Target, nitrogen regulatory protein P-II: MKKLEIIIKPEKLEDLKALLDSEEVNGLNIVNSMGYGNQKGIIKNYRGAEYAVNLLPKIKVETVVADEVAPKLIDKIVEQINTGHIGDGKIFMYEVEDAIRIRTGEHGVDAL

Starting design, a 69-residue minibinder: GIYPDADKFSDEEVVIAFVSKAYEFYKENGKLDKNYFYLLSEKLKREHIEFLVEEEGLDYDEVLKVVEQ

The site on the target includes a strand running from I30 to G35, with K60 and F92 nearby, a helical patch around P10 and E11, and a stretch from K44 to P57 that offers both aromatic and basic side chains.

Every structure and outcome here comes from computation, with predicted interfaces compared and nothing measured. Each variant is made from the template, meaning the best design so far, and judged against it. Residues belong to the binder unless marked as the target's.

## Variant 1: P4S

Problem: In what direction, if any, would P4S move binding?

Solution: In neither; predicted binding stays about level, and the template is kept. Serine, like proline, hydrogen-bonds through its backbone to target S33 and M34. Those bonds apparently do not need the proline ring.

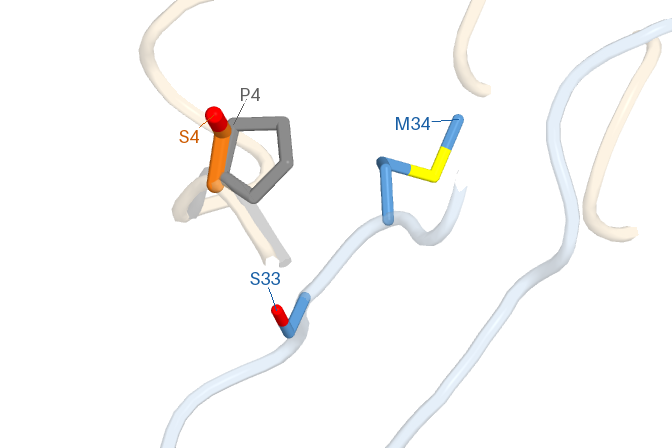
P4S beside target S33 and M34, with the old side chain gray, the new one orange and target residues blue. In every panel, a dashed line is a polar contact in that particular model; the discussion ignores those that don't recur across predictions.

## Variant 2: D5N

Problem: Would D5N be preferred over the template for engaging the target?

Solution: No, the template is predicted to bind better. D5 forms a salt bridge with target K60, whereas the variant cannot be placed reliably. Asparagine has nearly the same shape but no charge, which suggests that the charge is what matters.

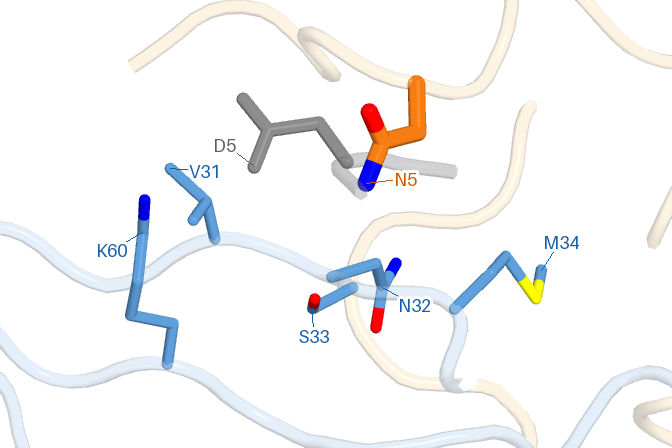
D5N with target K60 and the strand from V31 to M34.

## Variant 3: N35L

Problem: Would N35L bind more weakly than the template, or more strongly?

Solution: Far more weakly, by prediction, so it is dropped. N35 sits in a loop against target P10 and L13; with leucine, the binding geometry is uncertain. Despite those nonpolar neighbours, the loop may need a small polar residue to hold its shape.

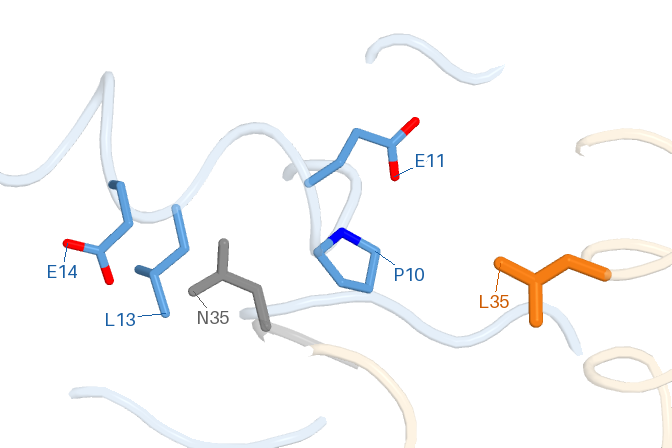
N35L laid onto the template's pose, near target P10, E11, L13 and E14.

## Variant 4: F25Y

Problem: True or false: F25Y strengthens binding.

Solution: True, predicted binding improves, and this becomes the template. Either ring, in the first helix, rests against target E11, and tyrosine's hydroxyl may suit that polar setting better. V15, I16 and A17 also gain contacts, but they do so with P4S to no benefit, so the contacts leave the improvement unexplained.

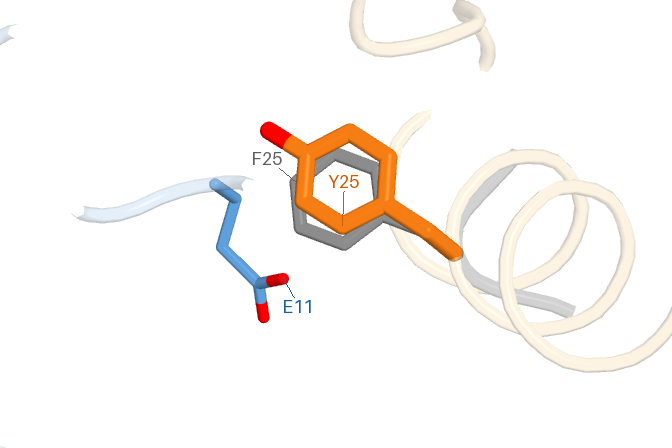
F25Y next to target E11.

## Variant 5: V14I and Y25F

Problem: Which way, if any, would V14I with Y25F move binding?

Solution: Predicted binding stays put, and neither mutation is kept. The larger I14 makes fuller contact with target M34, while F25 stays against target E11. Since Y25F undoes a favourable mutation, V14I may be compensating, though it is not tested alone.

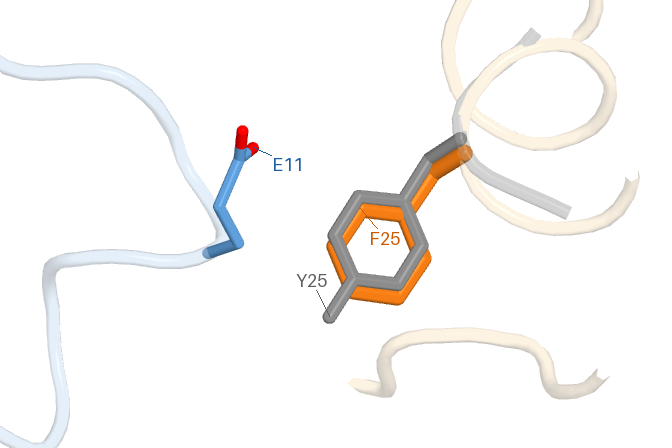
Y25F next to target E11.

## Variant 6: A6T and L40F

Problem: Would A6T with L40F be preferred over the template?

Solution: No; neither design is predicted to bind better, so the template stands. T6 keeps the backbone hydrogen bond to target N32 and reaches target S33 and M34, while F40 meets target N32 more fully than leucine does. Y3 and P4 lose backbone bonds to target S33, which may cancel these gains.

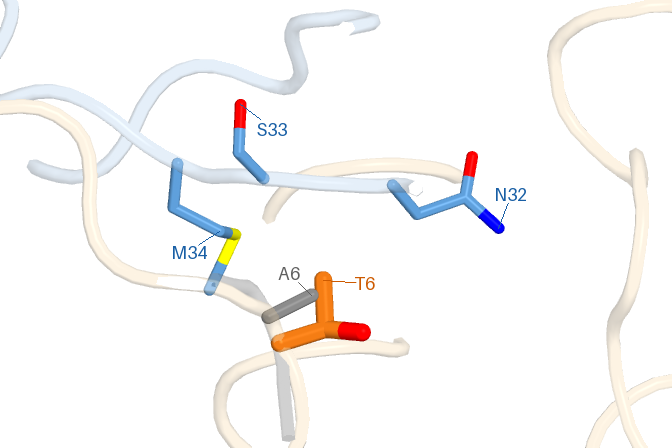
A6T along target N32, S33 and M34.

## Variant 7: A6N and E47Y

Problem: Would A6N with E47Y make binding weaker or stronger?

Solution: Weaker, the prediction says, and both are discarded. N6 touches target M34 but gives up the backbone bond to target N32. In the second helix, Y47 only grazes target Y46, losing glutamate's hydrogen bond to it and the salt bridge with target R47. Either mutation could be responsible.

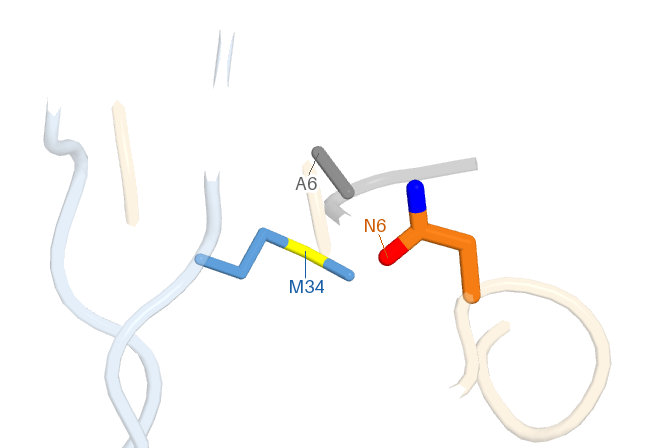
A6N near target M34, with the old binder laid onto the new pose.

## Variant 8: F18I and E47W

Problem: True or false: F18I with E47W strengthens binding.

Solution: False; modelled binding weakens, and the template stays. I18 retains target M34 and P57 but lacks the ring's reach to target N32. Tryptophan fails to replace the polar links from E47 to target Y46 and R47. This again hints that E47 is useful, although its effect is not isolated.

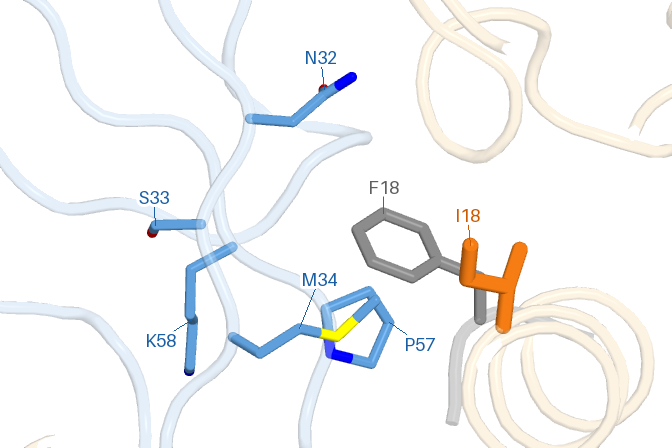
F18I among target N32, S33, M34, P57 and K58.

## Variant 9: F9V and F51I

Problem: In what direction, if any, would F9V with F51I move binding?

Solution: Downward in the prediction, so the pair is dropped. F9 lies against target M34 and L55, while valine just brushes the latter. F51 spans target K44, N45 and Y46, while isoleucine keeps only the last. The binder also shifts, perhaps because the smaller side chains support it less well.

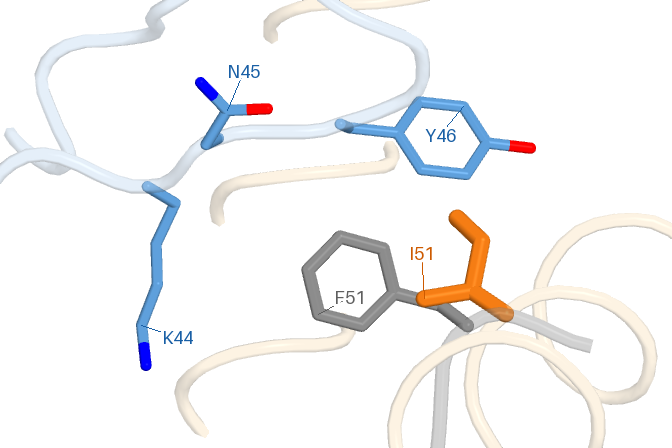
F51I beside target K44, N45 and Y46.

## Variant 10: E13A

Problem: Would E13A be favoured over the template?

Solution: No; computed binding is about equal, and E13 stays. In the template, this glutamate only skims target M34 and L55, and alanine still skims the former. The long acidic side chain seems to contribute little here.

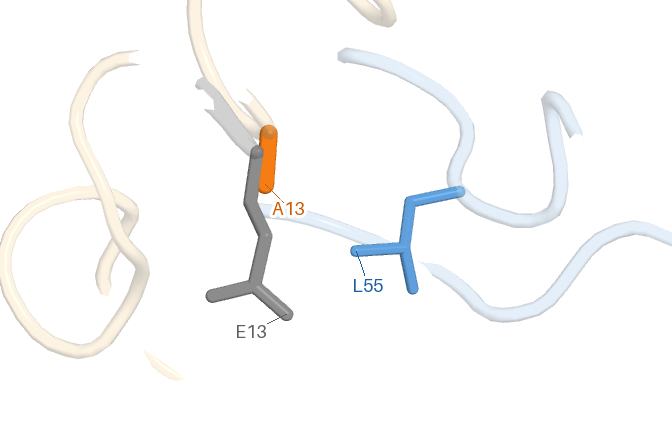
E13A near target L55.

## Variant 11: Y3W

Problem: Would Y3W bind more weakly than the template, or more strongly?

Solution: More weakly, as modelled, so Y3 remains. Tyrosine nestles among target I7, G35, K58, K90 and F92 and hydrogen-bonds to target K90. Tryptophan keeps most of these neighbours but loses that bond and the contact with target K58. The bulkier ring, with no hydroxyl, probably fits this partly polar spot less well.

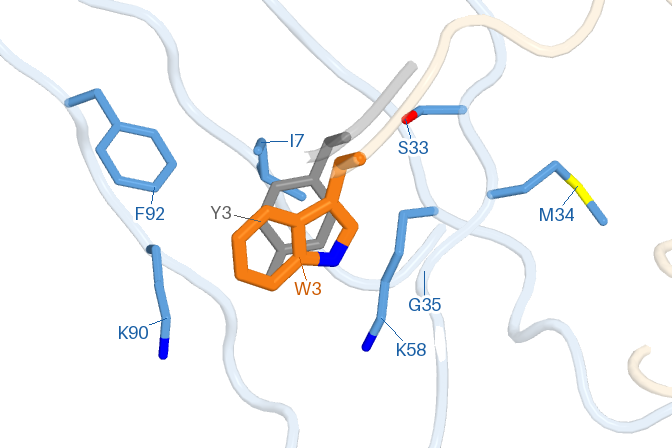
Y3W among target I7, G35, K58, K90 and F92.

## Variant 12: F9I

Problem: True or false: F9I strengthens binding.

Solution: False; predicted binding gets much weaker, and F9 is retained. Phenylalanine covers target M34 and L55, but the isoleucine variant has no dependable placement. Together with the variant containing F9V, this suggests that a branched aliphatic side chain cannot stand in for the broad ring.

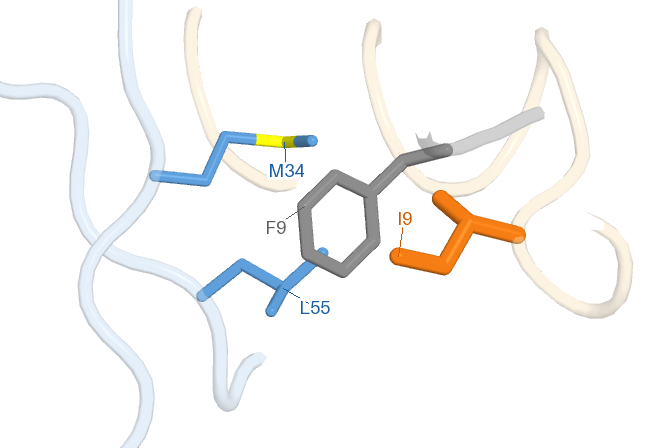
F9I with target M34 and L55.

## Variant 13: A6V and K21G

Problem: Which way, if any, would A6V with K21G move binding?

Solution: Upward, by prediction, and both enter the template. V6 preserves the backbone bond to target N32 and adds contact with target S33. G21 gives up most of lysine's contact with target L56 and P57. Closer packing on the strand, removal of a charge beside nonpolar residues, or both could explain the gain.

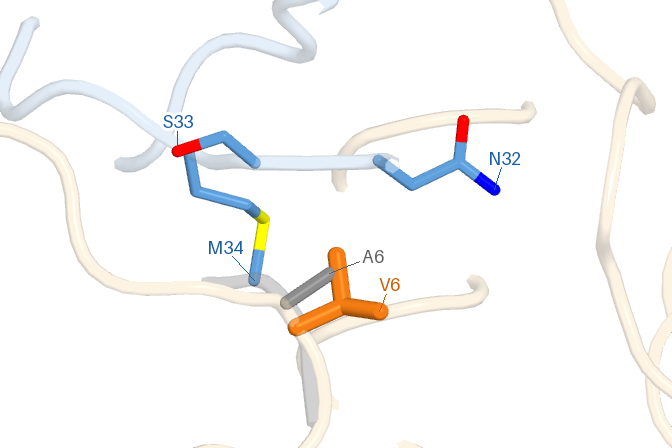
A6V along target N32, S33 and M34.

## Variant 14: E12H and F51L

Problem: Would E12H with F51L be preferred over the template?

Solution: No; the two designs are expected to bind about equally, and the template holds. H12 loses most of glutamate's contact with target Y46 and Y51, and L51 only grazes target Y46 and R47. A new salt bridge from E54 to target R47 may offset these losses. F51 thus appears replaceable in this setting.

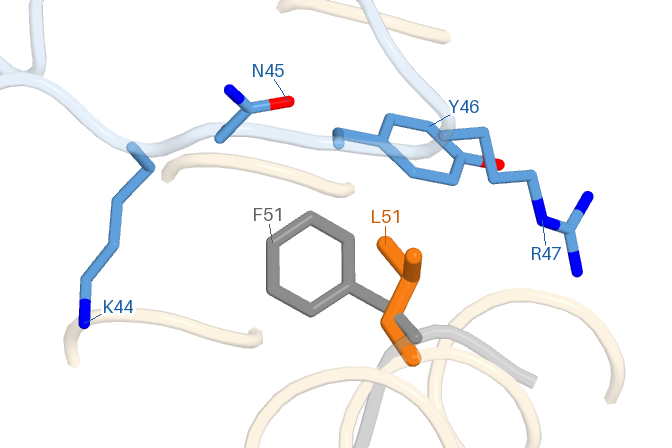
F51L beside target K44, N45, Y46 and R47.

## Variant 15: E56F

Problem: Would E56F make binding weaker or stronger?

Solution: Probably neither; the predictions are roughly equal, and E56 stays. Its salt bridge with target K44 gives way to a glancing contact from phenylalanine. This charge pair seems more dispensable than the one between D5 and target K60.

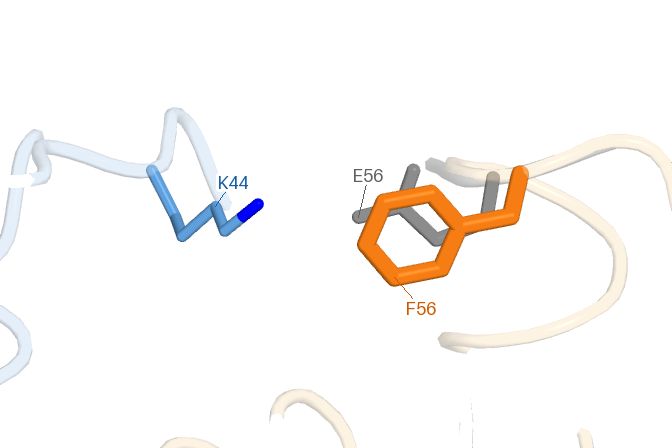
E56F next to target K44.

## Variant 16: S41T and H48I

Problem: True or false: S41T with H48I strengthens binding.

Solution: True, computed binding improves, and both join the template. Neither position touches the target consistently, before or after, so the contacts do not explain the result. One or both mutations may instead steady the binder's own loop or second helix.

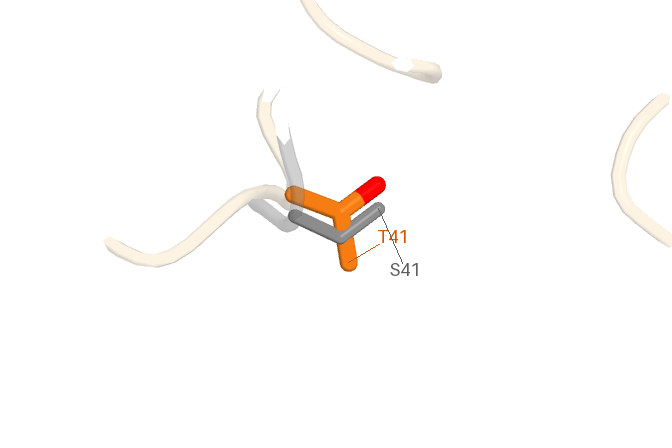
S41T, with no target residue close enough to be drawn.

## Variant 17: L39I

Problem: In what direction, if any, would L39I move binding?

Solution: Downward, as predicted by the comparison, so L39 is kept. Leucine leans on target I30, whereas isoleucine loses that contact and makes a backbone hydrogen bond to target N32. Branching nearer the backbone may spoil a hydrophobic fit that the new bond cannot repay.

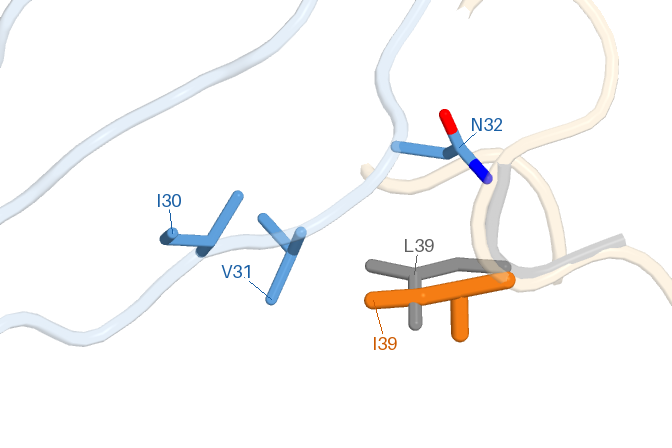
L39I beside target I30, V31 and N32.

## Variant 18: Y36A

Problem: Would Y36A be preferred over the template for engaging the target?

Solution: No, the template is predicted to bind far better and is retained. Y36 lies against target P10, E11 and P57 and hydrogen-bonds to that glutamate. Alanine makes no lasting contact, and neighbouring N35 loses touch with target P10. The tyrosine probably anchors this loop.

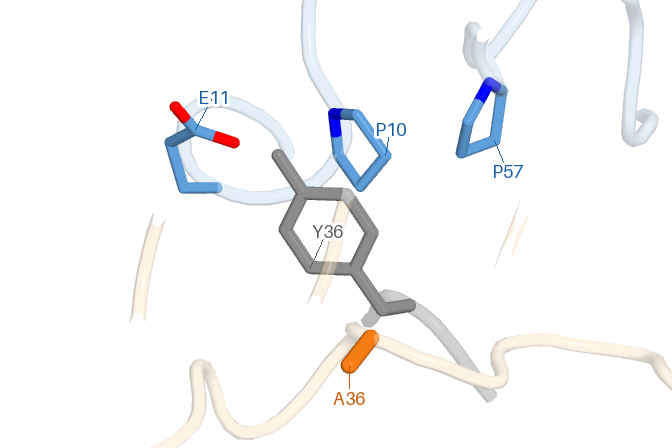
Y36A with target P10, E11 and P57.

## The resulting design

The best design is variant 16, which carries A6V, K21G, F25Y, S41T and H48I. Its interface is modelled with confidence, and it is predicted to bind far better than the start.

Final sequence: GIYPDVDKFSDEEVVIAFVSGAYEYYKENGKLDKNYFYLLTEKLKREIIEFLVEEEGLDYDEVLKVVEQ

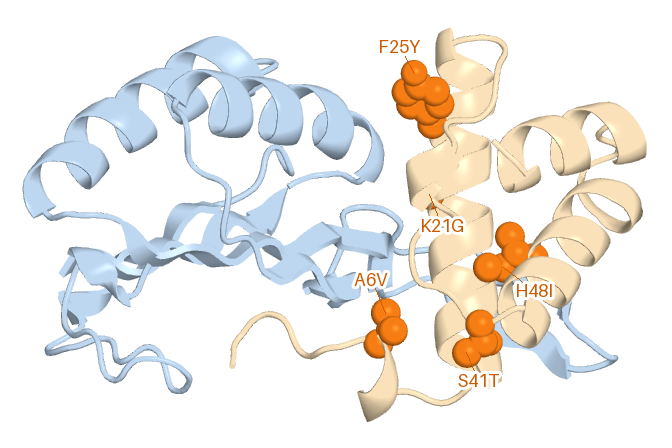
The whole final complex, with the target pale blue, the binder pale orange and side chains that differ from the start as orange spheres.

## What does this target want from a binder?

The predictions favour aromatic anchors spread across the site: Y3 near target I7 and F92, F9 over target M34 and L55, and Y36 against target P10 and E11. They also favour an acidic D5 facing target K60, a small polar N35 at the target's helical patch, and leucine at 39 against target I30.

Backbone hydrogen bonds from positions 3, 4, 6 and 38 hold the target strand from N32 to M34, and E47 probably helps by engaging target Y46 and R47. Around this core, predicted gains come from tyrosine at 25, from V6 with G21, and from T41 with I48, with the credit inside each pair unresolved. Positions 4, 13 and 56 tolerate the substitutions tried.

The predictions argue most strongly against trading F9 for a branched aliphatic residue, cutting Y36 back to alanine or putting leucine at 35. They also discourage neutralising D5, enlarging Y3 to tryptophan and swapping L39 for isoleucine. At these positions, even a similar side chain can be a poor substitute.